# Reading a nanobody interface on the protease Prp

The starting design is a nanobody (VHH) modelled against Prp, a ribosomal processing cysteine protease from Oscillospiraceae. All structures and binding outcomes here are computational predictions, not measurements. Residues are numbered sequentially along each chain, not by an antibody scheme.

Target: MIKARFCRQNGQVVQFRCSGHAGYADRGQDIVCAAVTSAVQMTANALTECAHLPAVVTATEGEIAIEYTGGGKTAQILFDSLHLQLTLLMQDHPKHIQVTDTEV

Starting design: QVQLQESGGGLVQPGGSLRLSCAASGSLSGINTYGWYRQAPGKQRELVAAINTRDITAYADSVKGRFTISRDNAKNTVYLQMNSLKPEDTAVYYCTASDSRILASYWGQGTQVTVSS

The predicted pose of the binder on its target:
């Protein structure tokens, strides 16, 4: 199961973490892994390479994290877009992805 | 390929300090992020600190104010200054180097840090 977590401070996303996207034999899990990885990568690159925002993106086998405390509407639109995409994916694949939100 | 060599681990008393170093070599042209992770026995590996090539940093909440990540671009070396060490900081510390644009990462072999009286 893929676990995606959005952490908010004062209503703004300041951290995103995604884990459990290592390759799997289950075809439903493979499709969800590919969709999640593509969405997260697009969001991370939009933040750092396109908008040049001060996000820190870390990637390990099995986990991707984005840290961001720079504020501003552009970053929050990008995080909101990611949140929507993953929530819709969870509605279609509830056994393969869980999206959670935390206020810190 | 990227090679990472950690050093500076050891045994230290609570309240003490250590400085970890990580020397990077090999094919570094795409590397844009360095980090330190740690893994205590029976726990999952966790991010401690990260720094990118724009010198933007991130820290785990448990180490904020006590640990500082930095890098020396000329030496391709990243450092972790660890102050006010606590027993719960005991772990194997791993240096990482990554290209965040393609989610590729490389890992060192780790260095043991033990905080004990």
């Amino acid at each position: 199961m893929i676990k995606a977590r959005f952490c908010r401070q004062n209503g703004q996303v300041v951290q995103f973490r995604c884990s459990g996207h290592a390759g799997y034999a289950d075809r439903g899990q493979d499709i969800v892994c590919a969709a999640v990885t593509s969405a997260v990568q697009m969001t991370a690159n939009a933040l750092t390479e396109c908008a040049h925002l001060p996000a820190v993106v870390t990637a390990t086998e099995g986990e991707i994290a984005i840290e961001y405390t720079g504020g501003g509407k552009t970053a929050q639109i990008l995080f909101d877009s990611l949140h929507l995409q993953l929530t819709l994916l969870m509605q279609d694949h509830p056994k393969h992805i869980q999206v959670t939100d935390t206020e810190v | 390929q990227v090679q990472l060599q950690e050093s500076g681990g050891g045994l230290v008393q609570p309240g003490g300090s250590l400085r970890l170093s990580c020397a990077a070599s090999g094919s570094l042209s795409g590397i844009n992020t360095y980090g330190w992770y740690r893994q205590a026995p029976g726990k999952q590996r966790e991010l401690v600190a990260a720094i990118n090539t724009r010198d933007i940093t991130a820290y785990a909440d448990s180490v904020k104010g006590r640990f500082t990540i930095s890098r020396d671009n000329a030496k391709n070396t990243v450092y972790l200054q660890m102050n006010s060490l606590k027993p719960e900081d005991t772990a194997v510390y791993y240096c990482t180097a990554s290209d965040s644009r393609i989610l590729a990462s490389y890992w060192g072999q780790g260095t043991q840090v033990t905080v004990s009286s």

The binder's CDR3 lies across a target helix, carrying Gln41, Asn45 and Glu49, and the adjacent strand, carrying Val57 and Ala59. CDR2 meets the target around Pro54, Ala55 and Val56. From the binder's framework, Tyr37 hydrogen-bonds to target Thr58, and Trp107 rests against target Thr60. Each mutant is built on the running best, initially this design.

## CDR2 beside the target strand

We begin with Ala58 to Phe, at a binder position that contacts target Val56 and Glu67. In simulations of the complex, the mutant is predicted to bind less favorably than the running best. The ring reaches the same partners as the methyl group did, so it probably adds bulk without finding useful new surface.

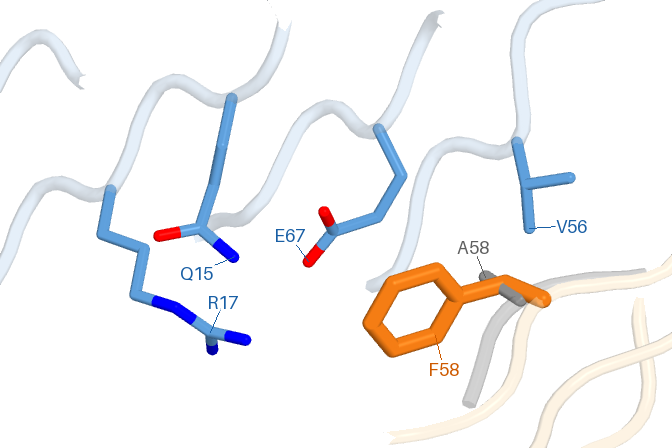
Binder Ala58 to Phe near target Val56 and Glu67, with the old side chain gray, the new one orange and target residues blue. Dashes in these pictures mark polar contacts in a single prediction; the text follows the consensus of the predictions, so the two can differ.

Next door, Thr57 to Tyr replaces a binder residue that only grazes target Val56. The mutant is predicted to be neither a stronger nor a weaker binder. Tyrosine also just brushes Val56, suggesting a peripheral position, and the starting design stays in place.

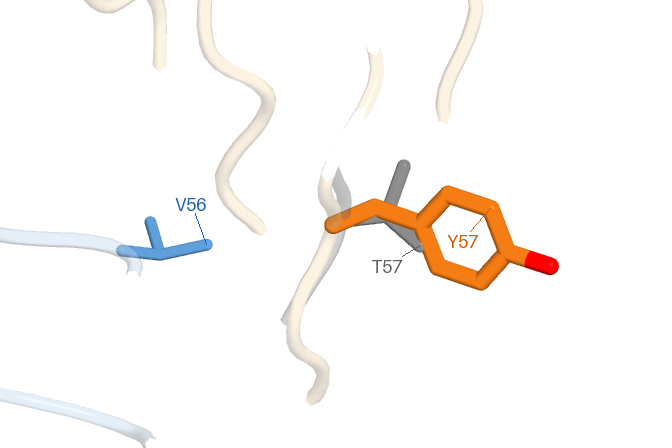
Binder Thr57 to Tyr beside target Val56.

## CDR3, CDR1 and CDR2 across the helix and strand

Leu103 to Tyr alters a binder side chain lodged against target Gln41, Ala59 and Ile64. Predicted recognition of the target is poorer than in the running best. Tyrosine keeps those partners and adds target Thr37, but binder Tyr37 and Ser105 lose their hydrogen bonds to the strand, while binder Thr33 gains one. The hydroxyl may be awkward in this largely nonpolar patch.

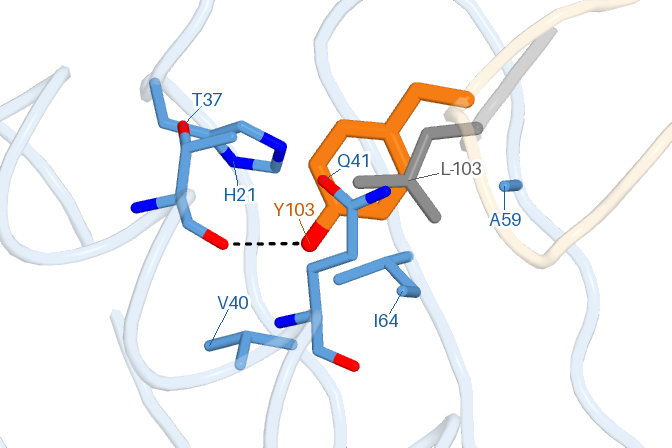
Binder Leu103 to Tyr among target Thr37, Val40, Gln41, Ala59 and Ile64.

In CDR1, Asn32 to Thr changes a residue in marginal contact with target Glu49. The mutation is predicted to reduce affinity. Threonine has no stable partner, and binder Tyr37 and Ser105 again lose their hydrogen bonds. New strand contacts from binder Thr33 and Ser98 apparently fail to compensate.

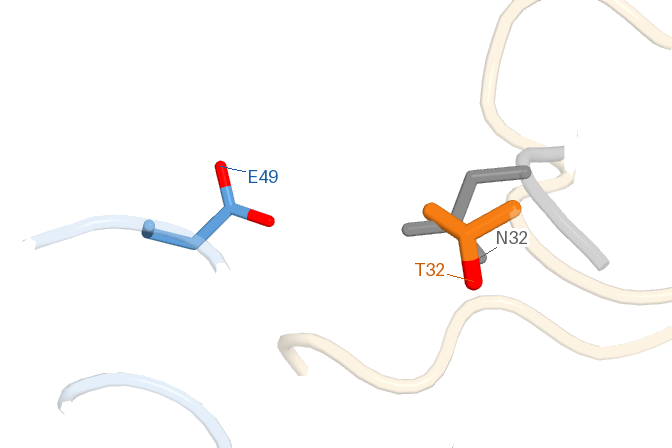
Binder Asn32 to Thr near target Glu49.

Thr33 to Ala comes together with Ser105 to Arg. Binder Thr33 skims target Val57 and Thr58, while Ser105 hydrogen-bonds to the backbone of target Ala59. Computed affinity falls sharply. Arginine bonds to target Thr58 instead, alanine scarcely reaches target Ala55, and the pose shifts, costing binder Tyr37 and Asn52 their original hydrogen bonds. Either mutation could be responsible.

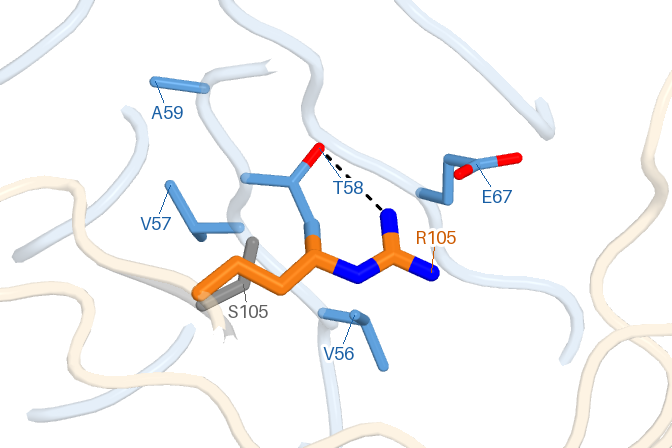
Binder Ser105 to Arg near target Thr58 and Ala59, with the old binder overlaid on the new pose.

Asn52 to Trp is paired with Ile56 to Met. Binder Asn52 hydrogen-bonds to the backbone of target Ala55, and Ile56 leans on target Pro54 and Val56. Modelled binding trails that of the running best. In a shifted pose, tryptophan covers target Pro54 through Val56 and methionine meets target Leu53 and Pro54. The added nonpolar contact may not repay the lost hydrogen bonds, including that from binder Tyr37 to target Thr58.

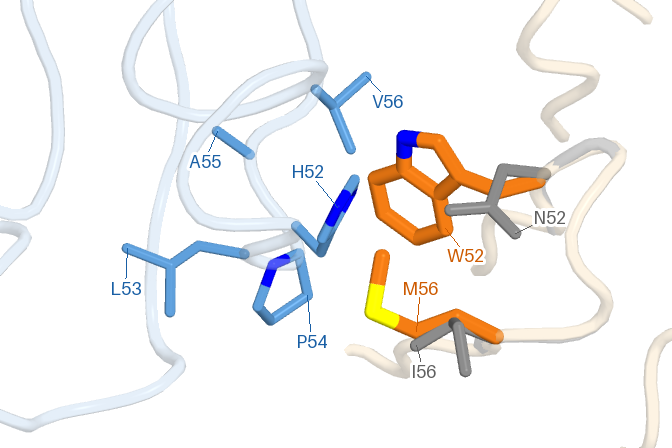
Binder Asn52 to Trp and Ile56 to Met along target His52 through Val56, with the old binder overlaid on the new pose.

## CDR3 and its neighbors

Leu103 to Phe is combined with Ala104 to Ser. The binder's leucine sits against target Gln41, Ala59 and Ile64, while its alanine has no lasting contact. In simulations, this mutant is predicted to bind more favorably, and it becomes the running best. Phenylalanine retains leucine's partners and adds target Thr37, Val40 and Ala44, whereas serine stays out of contact. Fuller filling of the groove between helix and strand is the likely reason, although the two mutations are not tested separately.

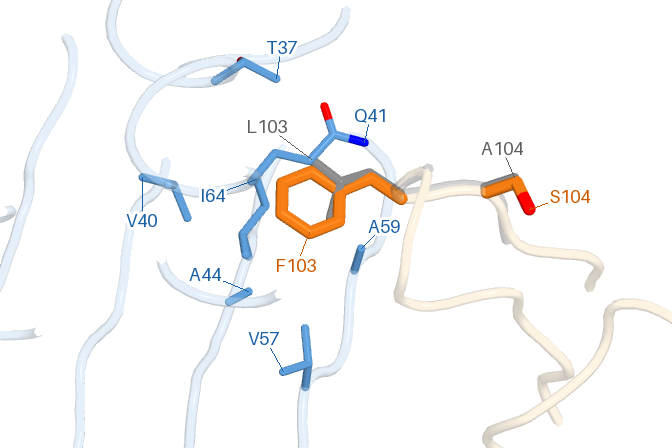
Binder Leu103 to Phe and Ala104 to Ser, with target Thr37, Val40, Gln41, Ala44, Ala59 and Ile64.

Ser105 to Thr acts on a binder residue that now only brushes target Ala59 and Thr60. This mutant is predicted to be the stronger binder, and it is carried forward. Threonine restores the hydrogen bond to the backbone of target Ala59, though binder Phe103 lets go of target Ala44. Threonine's branched side chain favors an extended backbone, which may help it align with the target strand.

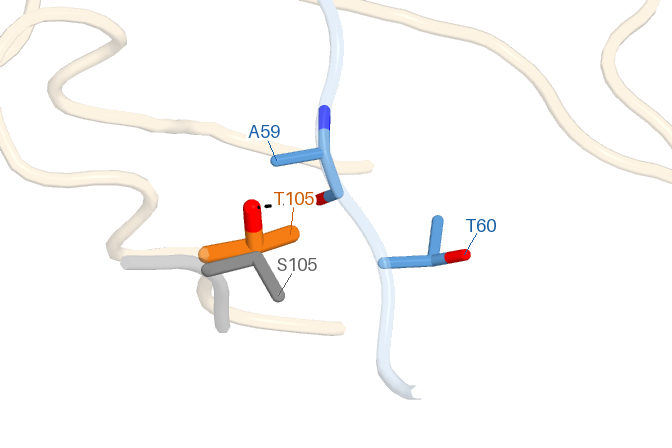
Binder Ser105 to Thr beside target Ala59 and Thr60.

Arg101 to His accompanies Ile102 to Thr. Binder Arg101 bonds through its backbone to target Gln41 and Asn45 and lies against Glu49, while Ile102 grazes target Gln41. Modelled recognition is poorer than in the running best. Histidine contacts target Asn45 and hydrogen-bonds to Glu49, and the backbone bond to Gln41 now comes from binder Thr102. Losing a positive charge near the glutamate may matter, but the pair leaves that unresolved.

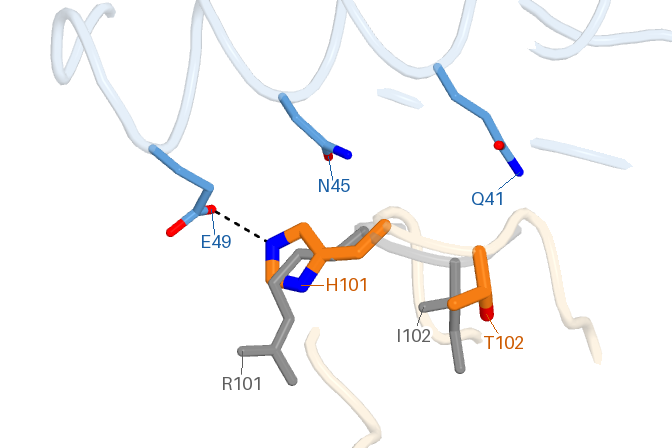
Binder Arg101 to His and Ile102 to Thr beside target Gln41, Asn45 and Glu49.

Ala50 to Leu enlarges a CDR2 residue in light contact with target Val56 and Thr58. The mutation is predicted to reduce affinity greatly. Leucine presses against both, but binder Leu47 loses target Thr58 and binder Ala58 loses target Val56. It probably acts as a wedge, holding its neighbors away from the strand.

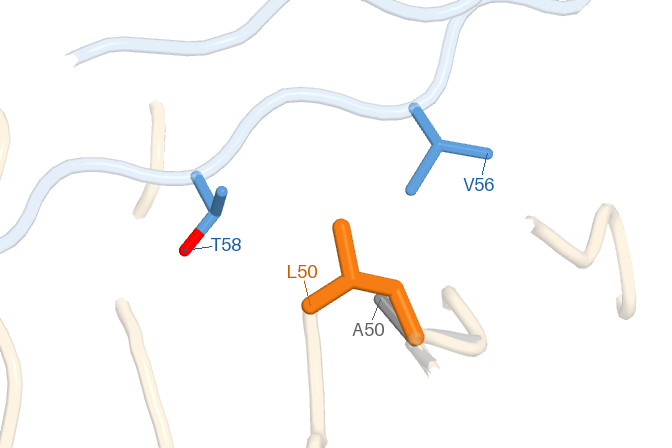
Binder Ala50 to Leu facing target Val56 and Thr58.

Phe103 to Tyr adds a hydroxyl to the binder ring seated among target Thr37, Val40, Gln41, Ala59 and Ile64. Predicted affinity falls. Tyrosine hydrogen-bonds to the backbone of target Gln41 but gives up target Thr37 and Val40. As with the earlier tyrosine here, the groove seems to prefer a wholly nonpolar side chain, even when a hydrogen bond is available.

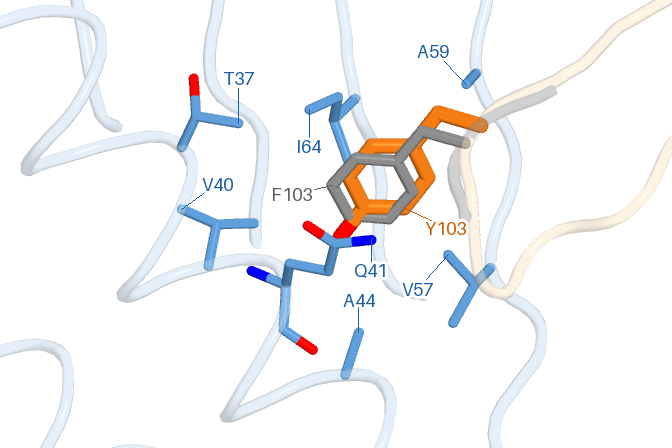
Binder Phe103 to Tyr among target Thr37, Val40, Gln41, Ala59 and Ile64.

## Around the target's Pro54 loop

Ile56 to Asp puts a charge on a binder position resting against target Pro54 and Val56. Computed binding surpasses that of the running best, which this mutant replaces. Aspartate keeps only Pro54, and the pose shifts. Binder Asn32 now hydrogen-bonds to target Glu49, and binder Thr33 contacts target Val56 and takes over the bond to the Ala55 backbone from binder Asn52. Aspartate's own contacts do not explain the gain, which may come from this reseating.

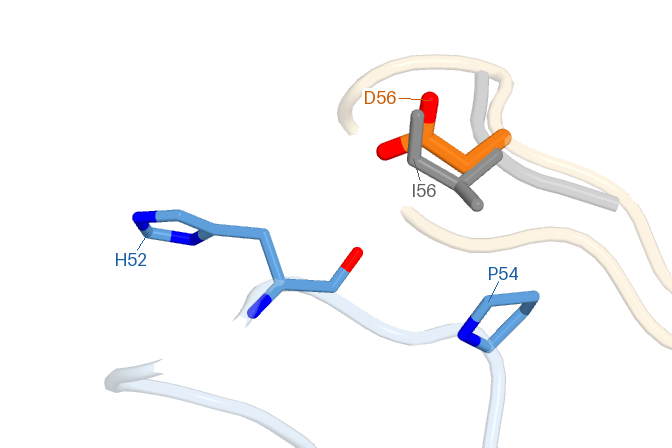
Binder Ile56 to Asp near target His52 and Pro54, with the old binder overlaid on the new pose.

Thr33 to Arg replaces the binder residue now engaging target Ala55 and Val56. In simulations, the mutant is predicted to bind far less favorably. The complex has no reliable arrangement, so new contacts cannot be assigned. A long, charged side chain plausibly cannot fit where threonine lies close to the target backbone.

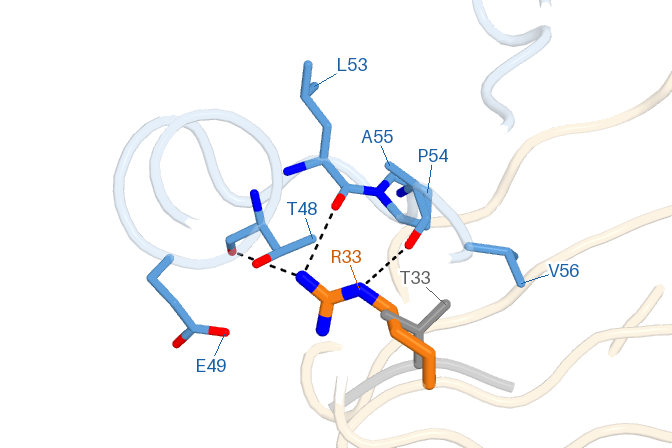
Binder Thr33 to Arg near target Glu49, Pro54, Ala55 and Val56.

Thr33 to Tyr is joined by Ser100 to Tyr. Binder Thr33 holds target Ala55 and Val56, while Ser100 hydrogen-bonds to target Thr48, touches Val57 and bonds through its backbone to Gln41. The mutant is predicted to be a much weaker binder. Again the pose is uncertain. Crowding is a reasonable guess when rings replace small polar residues, but neither mutation can be singled out.

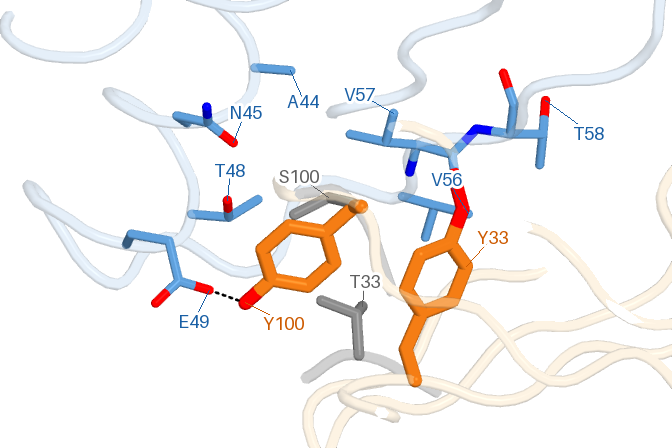
Binder Thr33 to Tyr and Ser100 to Tyr, with target Asn45, Thr48, Val56 and Val57.

## The groove and the CDR2 flank

Phe103 to Glu changes the binder ring that, in the current pose, contacts target Val40, Gln41, Val57 and Ile64. Predicted recognition is poorer than in the running best. Glutamate keeps only Ile64, and binder Ser98, Ser100 and Arg101 lose hydrogen bonds to target Val57 or Gln41. A carboxylate is costly to bury among nonpolar groups, and the ring probably also steadied the rest of CDR3.

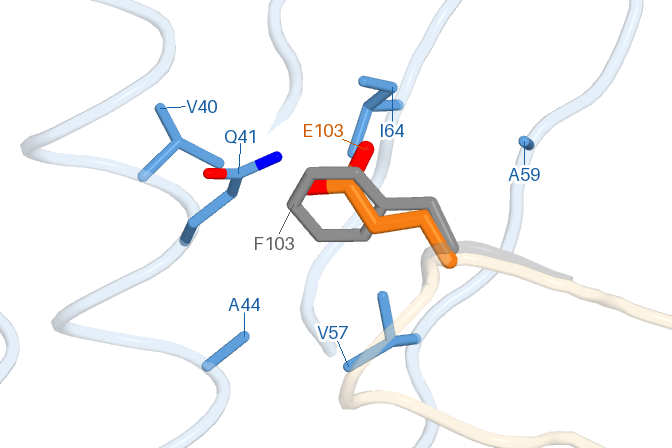
Binder Phe103 to Glu among target Val40, Gln41, Val57 and Ile64.

Ile51 to Asp is made with Ala58 to Asp. Binder Ile51 skims target Pro54, and Ala58 now rests on target Tyr68. The pair is predicted to reduce affinity greatly. Neither aspartate holds a contact, binder Thr33 loses its bond to target Ala55, and binder Ala50 leaves target Pro54. Position 51 usually faces a nanobody's core, so a charge there may distort CDR2, while Asp58 could be repelled by target Glu67.

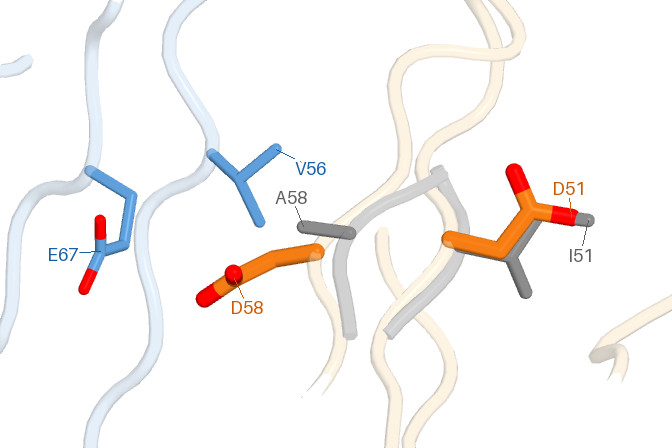
Binder Ile51 to Asp and Ala58 to Asp, with target Val56 and Glu67 and the old binder overlaid on the new pose.

Asn52 to Lys comes with Tyr59 to Trp. Binder Asn52 contacts target Pro54 and hydrogen-bonds to the His52 backbone, while the backbone of binder Tyr59 bonds to target Thr69. Modelled affinity falls steeply. The pose shifts, with lysine bonding to the target Ala55 backbone and tryptophan to target Glu67. Binder Asn32 and Thr33 lose the contacts gained with Asp56, which may explain the drop, though either mutation could cause it.

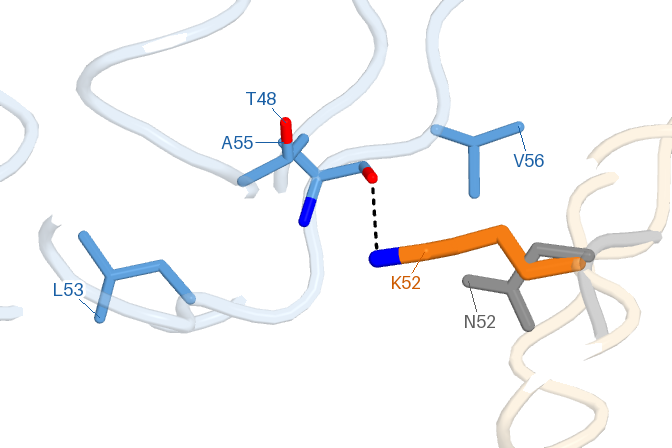
Binder Asn52 to Lys near target Leu53, Ala55 and Val56, with the old binder overlaid on the new pose.

## What the target asks of a binder

The best design carries Ile56 to Asp, Leu103 to Phe, Ala104 to Ser and Ser105 to Thr. It is predicted to bind far better than the starting design, with a confidently modelled interface.

Final design: QVQLQESGGGLVQPGGSLRLSCAASGSLSGINTYGWYRQAPGKQRELVAAINTRDDTAYADSVKGRFTISRDNAKNTVYLQMNSLKPEDTAVYYCTASDSRIFSTYWGQGTQVTVSS

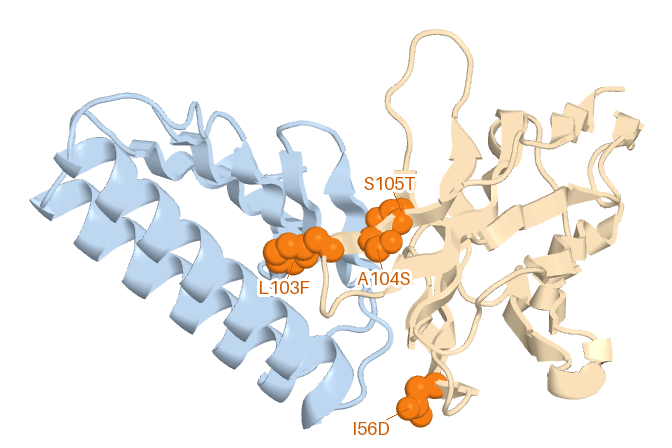
The final complex, with the target pale blue, the binder pale orange and side chains that differ from the start as orange spheres.

The predictions favor a nonpolar ring at binder position 103, filling the groove lined by target Val40, Gln41, Val57 and Ile64. Around it, small polar residues supply hydrogen bonds: binder Thr105 and Ser98 to the strand backbone, and Ser100 to the helix, alongside the backbone of Arg101. Framework Tyr37, Leu47 and Trp107 cover the strand around target Val56 and Thr58.

At the target's Pro54 loop, they favor compact polar residues, namely binder Thr33, Asn52 and Asp56, with Asn32 reaching target Glu49 nearby. Binder positions 50 and 58 fare best as alanine, while position 57 tolerates tyrosine in the starting pose.

The predictions argue against a hydroxyl or negative charge at binder position 103, and against extra bulk at 33, 50 and 58. Paired mutations suggest, less firmly, avoiding large residues at 52, 100 and 105 and a charge at 51. A new contact is not worth having if it pulls the neighboring binder residues off the target.